Designing a nanobody against the toxin HicA

How can a binder cover exposed hydrophobic side chains while satisfying the polar groups beside them? This site on toxin HicA from Candidatus Nomurabacteria mixes leucines and isoleucines with lysines, small polar residues and loop backbone. Burying the oily parts is favorable, but polar groups that lose their water need new partners.

Target sequence: MPKVPNYKQLHSVLTSLGFKIIRQKGSHVQYFNGSICITIPKHSNREVSIGVFLEVLKKLNINKDQFWKI

Starting nanobody: QVQLQESGGGLVQAGGSLRLSCAASAATYRFYDAGWYRQAPGKERAAAAAADYFGSTTAADSVKGRFTISRDNAKNTVYLQMNSLKPEDTAVYYCAATLFGNGGLRYWGQGTQVTVSS

Every structure and binding effect described here is a computational prediction, not a measurement. Numbering runs sequentially along each chain rather than by an antibody scheme.

Each step swaps binder residues in the parent, the best design so far, and only an improvement replaces it. The swaps fall in the three binding loops, CDR1, CDR2 and CDR3.

Does predicted binding go down after G101D, which replaces a CDR3 glycine grazing target I36, K59 and L60? Yes, sharply, and the starting design remains the parent. No reliable binding pose emerges. Perhaps the loop, as it sits in this parent, cannot accommodate a charged side chain here.

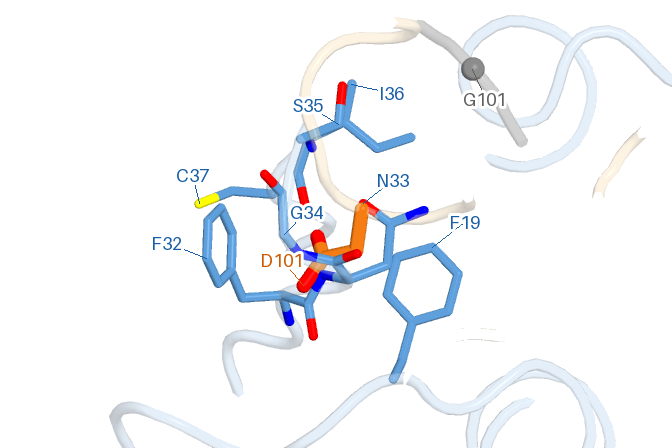
G101D on the parent's pose near target S35 and I36, with the old side chain gray, the new one orange and target residues blue. Only one of the repeated predictions is pictured each time, with dashes for its possible hydrogen bonds; the text follows the consensus of the predictions, so the two can differ.

In CDR1, T28 skims target L17, G18 and K20, and Y29 rests on target N33 and G34. In CDR2, Y53 covers target L17 and I70, and F54 covers target I62, Q66 and I70. Is T28M+Y29D+Y53T+F54L an upgrade? No, a large predicted downgrade, with no clear pose. Losing three aromatic rings plausibly costs buried surface, though no single swap can be blamed.

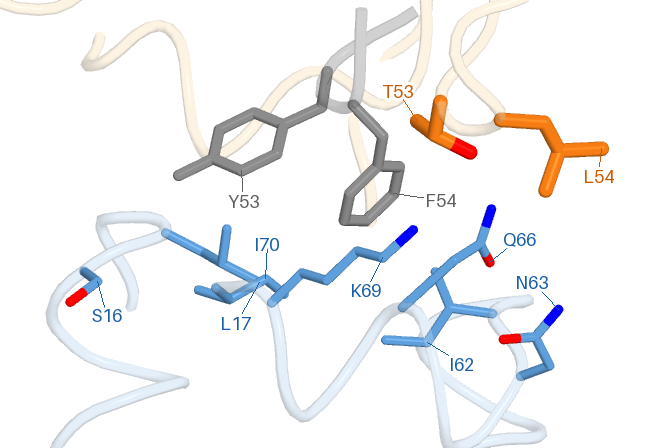
F54L and Y53T on the parent's pose, beside target L17, I62, Q66 and I70.

Binder R30 lies against target L17, their backbones hydrogen-bonded. Binder Y29 and, more lightly, L99 meet the target loop around N33, while G101 grazes target I36. What is expected of Y29R+R30L+L99Q+G101A? Binding is likely impaired relative to the parent. The variant cannot be placed reliably, so contacts do not reveal the cause.

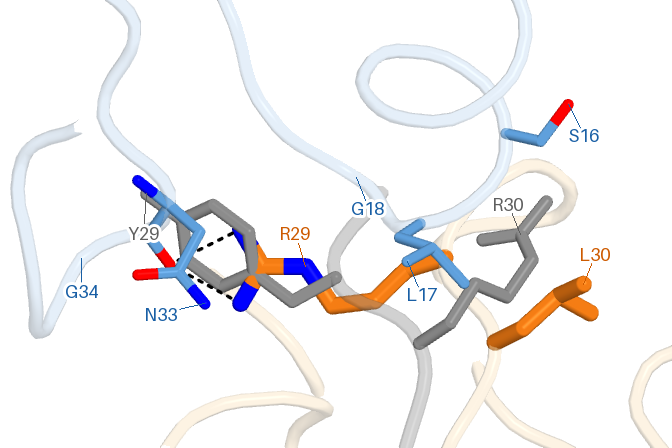
Y29R and R30L near target L17, N33 and G34.

Up, down or flat: where does predicted binding go after Y53L, which replaces the ring lying on target L17 and I70? Far down, with the pose uncertain. Leucine is hydrophobic too, so this lone swap suggests that the patch needs something particular to tyrosine, perhaps its reach or flat face.

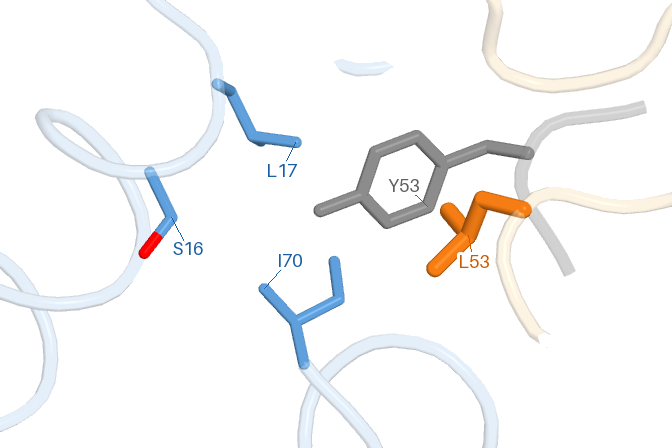
Y53L beside target S16, L17 and I70.

Binder Y32 only brushes target N61, I62 and Q66. After Y32R, is the target predicted to be held more or less avidly? Apparently neither, so the swap is not kept. R32 hydrogen-bonds to the backbone of target N61, and binder N102 to target S35. However, binder Y29 loses its packing against target N33, and R30 its backbone bond to target L17. The gains and losses may cancel.

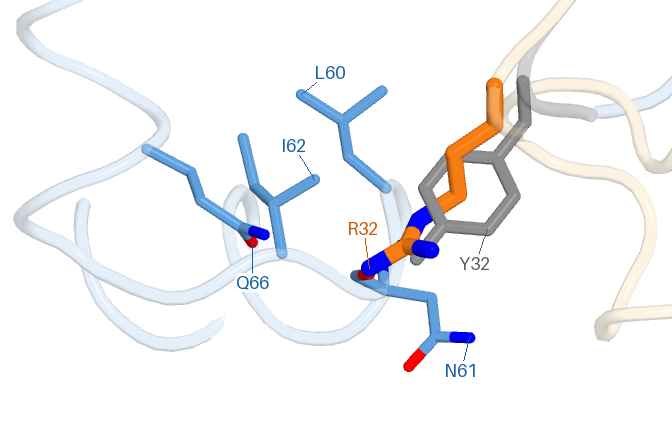
Y32R beside target N61, I62 and Q66.

Does modelled binding fall after N102Q, at a CDR3 position in faint contact with target S35? Yes, steeply, and no dependable pose remains. Glutamine keeps the amide and adds just one carbon, and the old contact is too slight to explain such a loss.

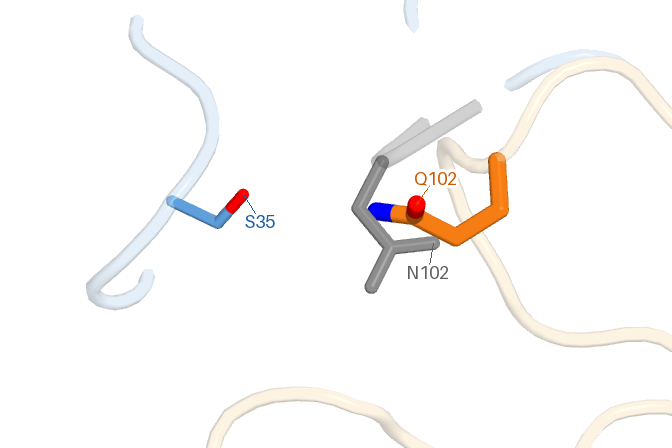
N102Q beside target S35.

Binder Y29 rests on target N33 and G34, and F54 on the target's I62 patch, while T28 and Y32 skim the target near K20 and N61, respectively. Is T28H+Y29L+Y32K+F54I an upgrade? No, it is computed to be a severe downgrade, without a settled pose. Losing the F54 ring is one possible cause among the four swaps.

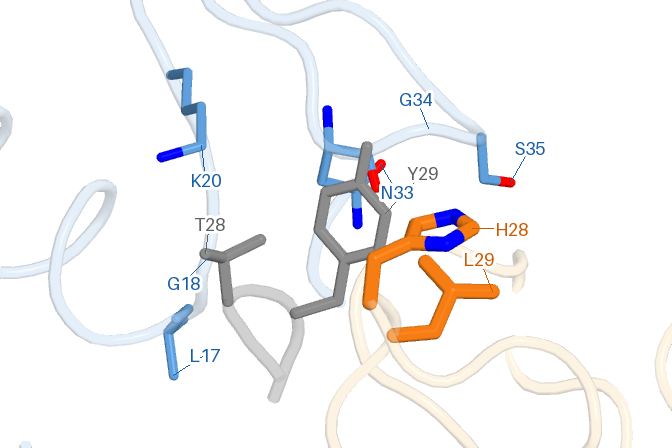
Y29L and T28H near target G18, K20, N33 and G34.

What is the expected outcome of G103I, at a CDR3 glycine with no lasting target contact? Binding is likely improved, and this variant becomes the parent. I103 lightly touches target S35 and I36, while binder L99 now settles against target G34 and S35. Since the new side chain touches so little, part of the benefit may come from restraining a flexible loop.

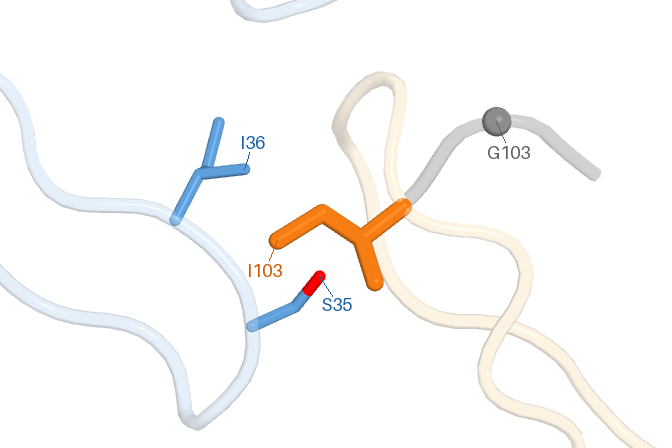
G103I beside target S35 and I36.

In this parent, T28 leans on target K20, F54 covers target I62, Q66 and I70, and I103 skims target S35 and I36. Is predicted binding up, down or flat after T28D+F54T+I103W? Down, by a lot, and the pose is unresolved. Threonine may cover too little, or tryptophan may be too bulky, but the step cannot separate these effects.

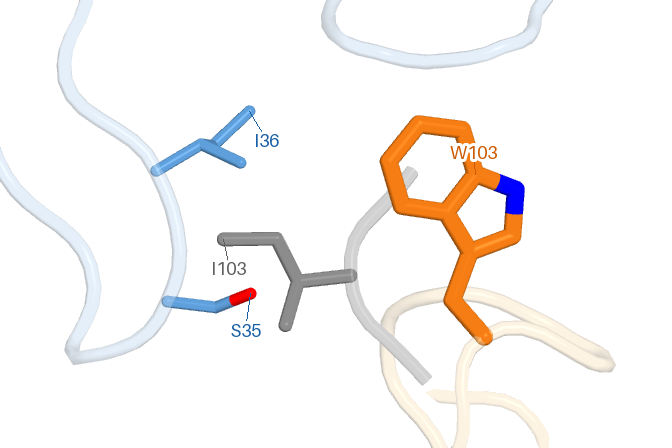
I103W on the parent's pose, beside target S35 and I36.

Along CDR1, T28 meets target K20, Y29 meets target N33 and G34, R30 bonds to the backbone of target L17, and Y32 brushes target N61 and I62. After T28E+Y29V+R30I+Y32R, does the binder hold on more or less avidly? More avidly, the prediction suggests, and all four swaps carry forward.

E28 lies against target K20, V29 has no regular contact, and I30 rests on target L17 and G18. R32 hydrogen-bonds to the backbone of target N61, and binder N102 to target S35. Placing an acid beside a lysine may help. Y32R alone is level in the starting design, so any benefit from it probably depends on the surrounding sequence.

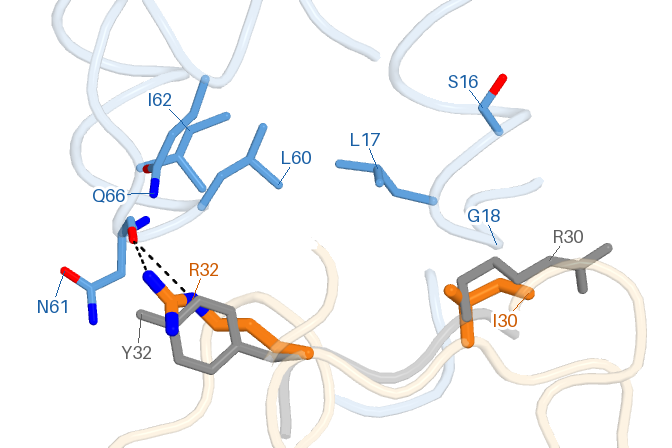
R30I and Y32R near target L17, G18 and N61.

Binder G101 still grazes target I36, K59 and L60. Does computed binding go down when G101D is made in this parent? Yes, it drops heavily, with no trustworthy pose. The remodelled CDR1 and I103 are apparently not enough to accommodate the aspartate.

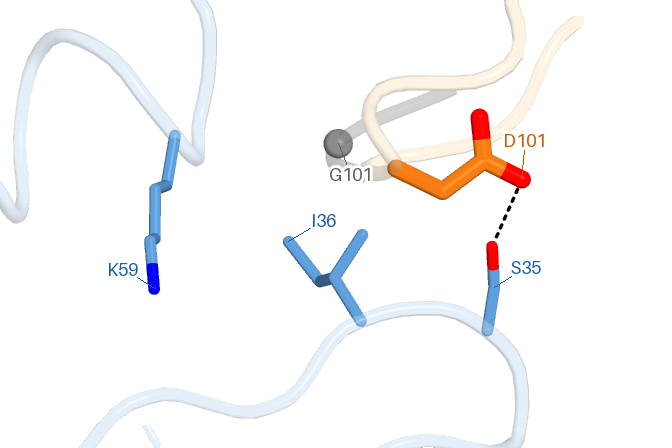
G101D beside target S35, I36 and K59.

Is G101I, which gives that same glycine near target I36 an oily side chain, an upgrade? No, a major downgrade in the prediction, again without a clear pose. Since an uncharged residue also suffers, limited room or backbone shape may be the obstacle in this loop.

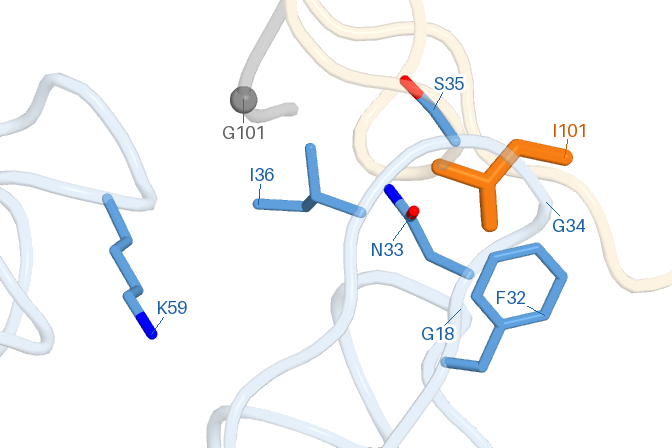
G101I on the parent's pose, near target S35, I36 and K59.

Binder F100 sits against target L17 and I62 and makes a backbone hydrogen bond to target N33. Binder I30 covers target L17 and G18, and G101 skims target I36. What should be expected from I30N+F100R+G101W? Binding is likely much impaired, and no firm pose is found. Polar groups on a hydrophobic patch could be responsible, as could crowding by tryptophan.

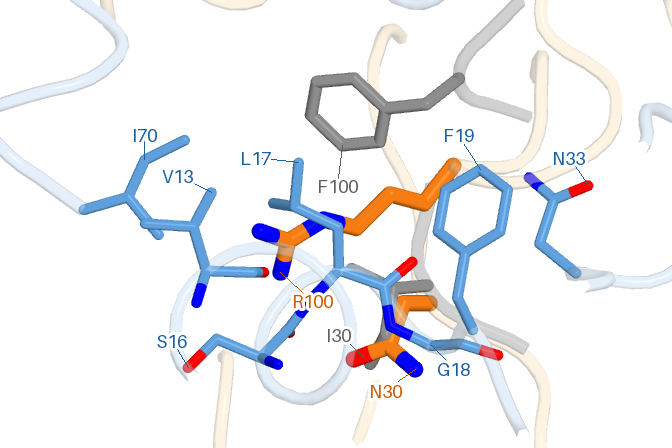
F100R and I30N on the parent's pose, near target L17, G18 and N33.

Binder I30 and F54 cover the target's L17 and I62 patches, R32 bonds to target N61, and Y107 brushes target G34 and S35. Up, down or flat after I30V+R32Q+F54L+Y107R? Predicted binding goes far down, leaving the placement uncertain. Another heavy loss involving F54 hints that its ring matters, although other swaps accompany it each time.

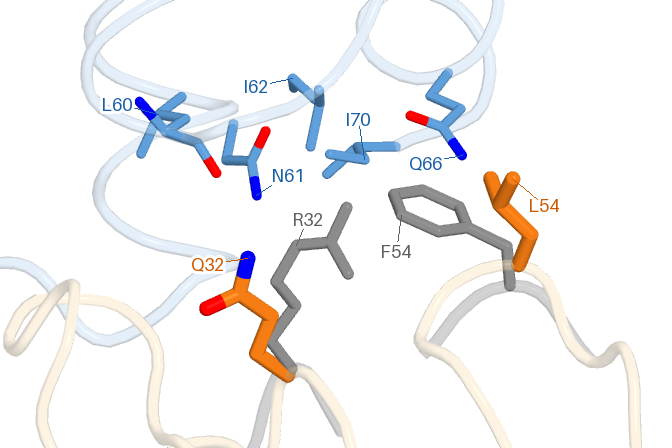
F54L and R32Q on the parent's pose, near target N61, I62, Q66 and I70.

Binder E28 touches target K20, I30 touches target L17 and G18, and R32 bonds to target N61, while S56 in CDR2 has no consistent partner. After E28R+I30R+R32Y+S56D, is binding more or less avid? Much less, by prediction, with no reliable pose, so the parent stays. Repulsion between binder R28 and target K20 is a plausible contributor.

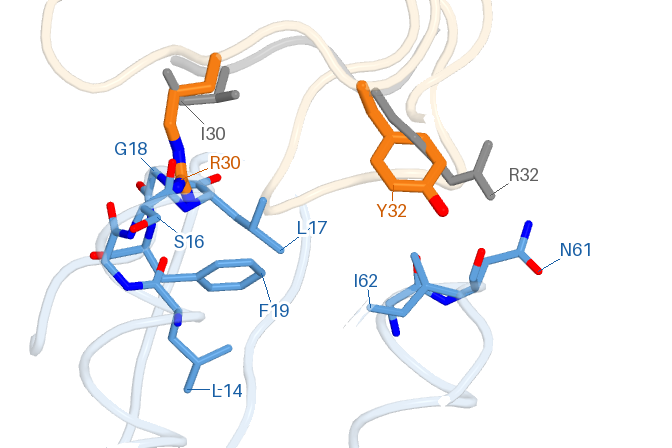
R32Y and I30R on the parent's pose, near target L17, G18 and N61.

Binder I30 rests on target L17 and G18, L99 rests on target G34 and S35, and G101 grazes target I36, K59 and L60. Does predicted binding go down after I30R+L99P+G101D? No, it rises greatly, and this becomes the parent.

R30 regains its backbone bond to target L17, and P99 only skims target N33 and S35. D101 hydrogen-bonds to target S35 and fits against both it and I36. Binder R32 shifts its bond to the backbone of target L60 and lies along target N61. Binder F100 reaches target L60 too, while N102 gives up its bond to target S35.

Why does aspartate suit the loop now, when G101D alone fares badly in parents with either R30 or I30? Proline restricts the backbone and may turn D101 toward a hydrogen-bond partner. That is an inference, since the three swaps arrive together.

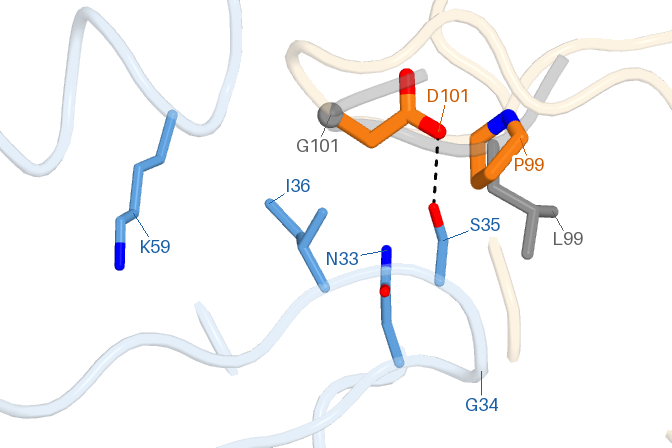
G101D and L99P beside target N33, S35 and I36.

Binder F100 now spans target L17, L60 and I62, R30 holds target L17, and V29 and Y107 brush the target near N33 and G34. Is V29I+R30L+F100I+Y107P an upgrade? No, a steep predicted downgrade with no convincing pose. Isoleucine may fail to span the patch as the ring does, or the added proline may distort CDR3.

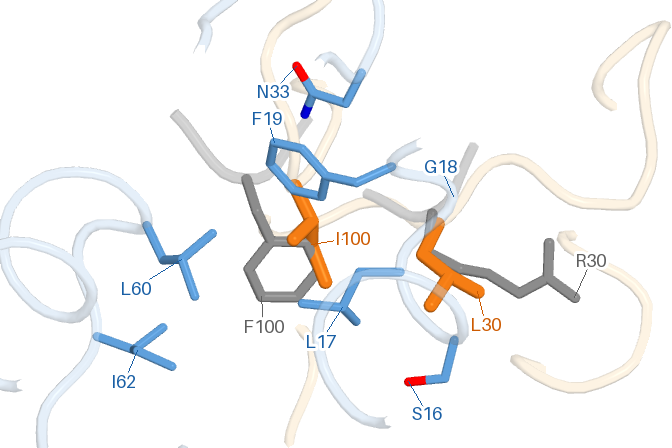
F100I and R30L on the parent's pose, near target L17, L60 and I62.

What outcome is expected for P99Q, replacing the proline that skims target N33 and S35? Binding is likely impaired, so proline stays. Q99 gains a hydrogen bond to the backbone of target N33, but binder F100 loses its packing against target L60. Binder R32 stops lying along target N61 and bonds to its backbone instead of that of target L60. This supports the idea that proline helps through loop shape, which can outweigh an extra hydrogen bond.

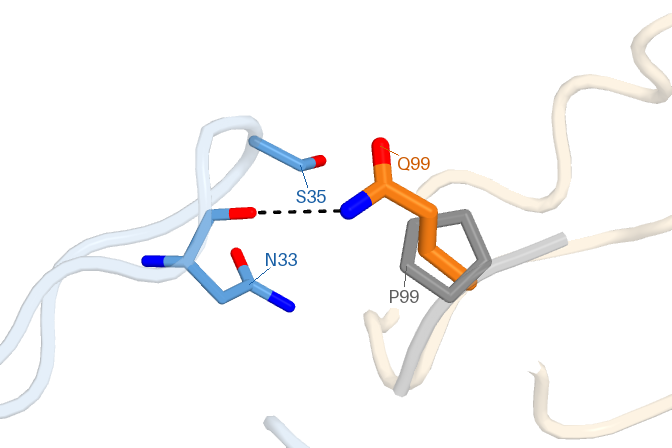
P99Q beside target N33 and S35.

Binder D101 hydrogen-bonds to target S35 and nestles against target I36. Is computed binding up, down or flat after D101V? Sharply down, with no dependable pose. Valine's side chain cannot make that bond, and its branching near the backbone may fit poorly.

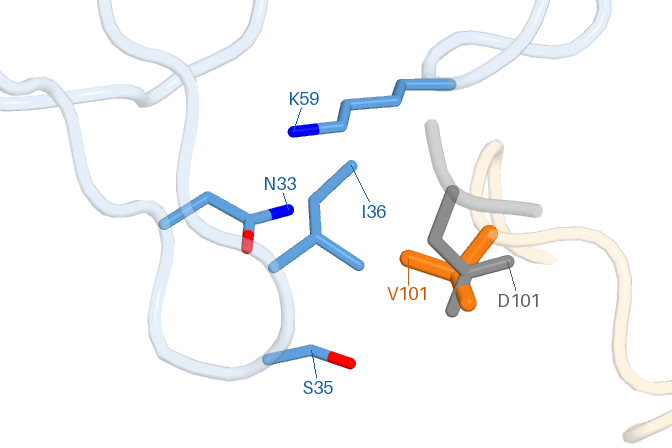
D101V beside target S35, I36 and K59.

Which design comes out best overall? It is the parent produced by I30R+L99P+G101D, predicted to bind far better than the start and with a confidently modelled interface. With R30 restored, its net swaps are T28E+Y29V+Y32R+L99P+G101D+G103I.

Final nanobody: QVQLQESGGGLVQAGGSLRLSCAASAAEVRFRDAGWYRQAPGKERAAAAAADYFGSTTAADSVKGRFTISRDNAKNTVYLQMNSLKPEDTAVYYCAATPFDNIGLRYWGQGTQVTVSS

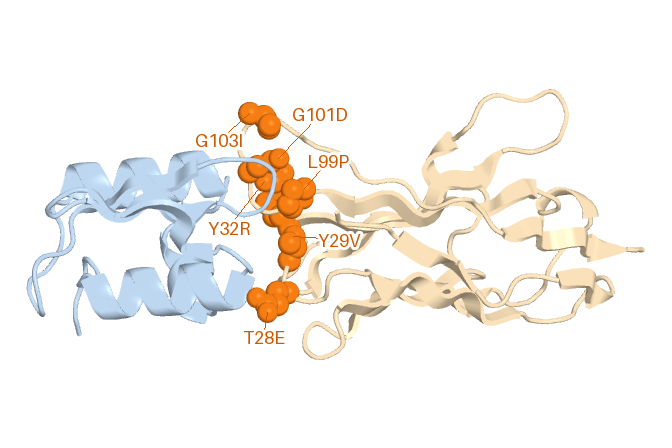
The whole final complex, with the target pale blue, the binder pale orange and side chains that differ from the start as orange spheres.

What does this target want from a binder? The predictions favor aromatic rings over its hydrophobic surface: Y53 on target L17, F54 on target I62, Q66 and I70, and F100 on target L17, L60 and I62. The evidence is cleanest for Y53, the only one swapped alone.

Around those rings, they favor well-placed polar partners. Binder E28 forms a salt bridge with target K20 and a backbone bond with target G18. Binder R30, R32 and N102 bond to the target backbone at L17, L60 and K59, respectively. In CDR3, the favored combination is proline at 99, aspartate at 101 facing target S35, and isoleucine at 103 against target I36, with binder L105 also resting on target S35.

The predictions argue against replacing those three rings, lengthening binder N102 to glutamine, or putting a branched hydrophobic residue at binder position 101. They also disfavor G101D on its own, since that aspartate appears to need a loop shaped to present it.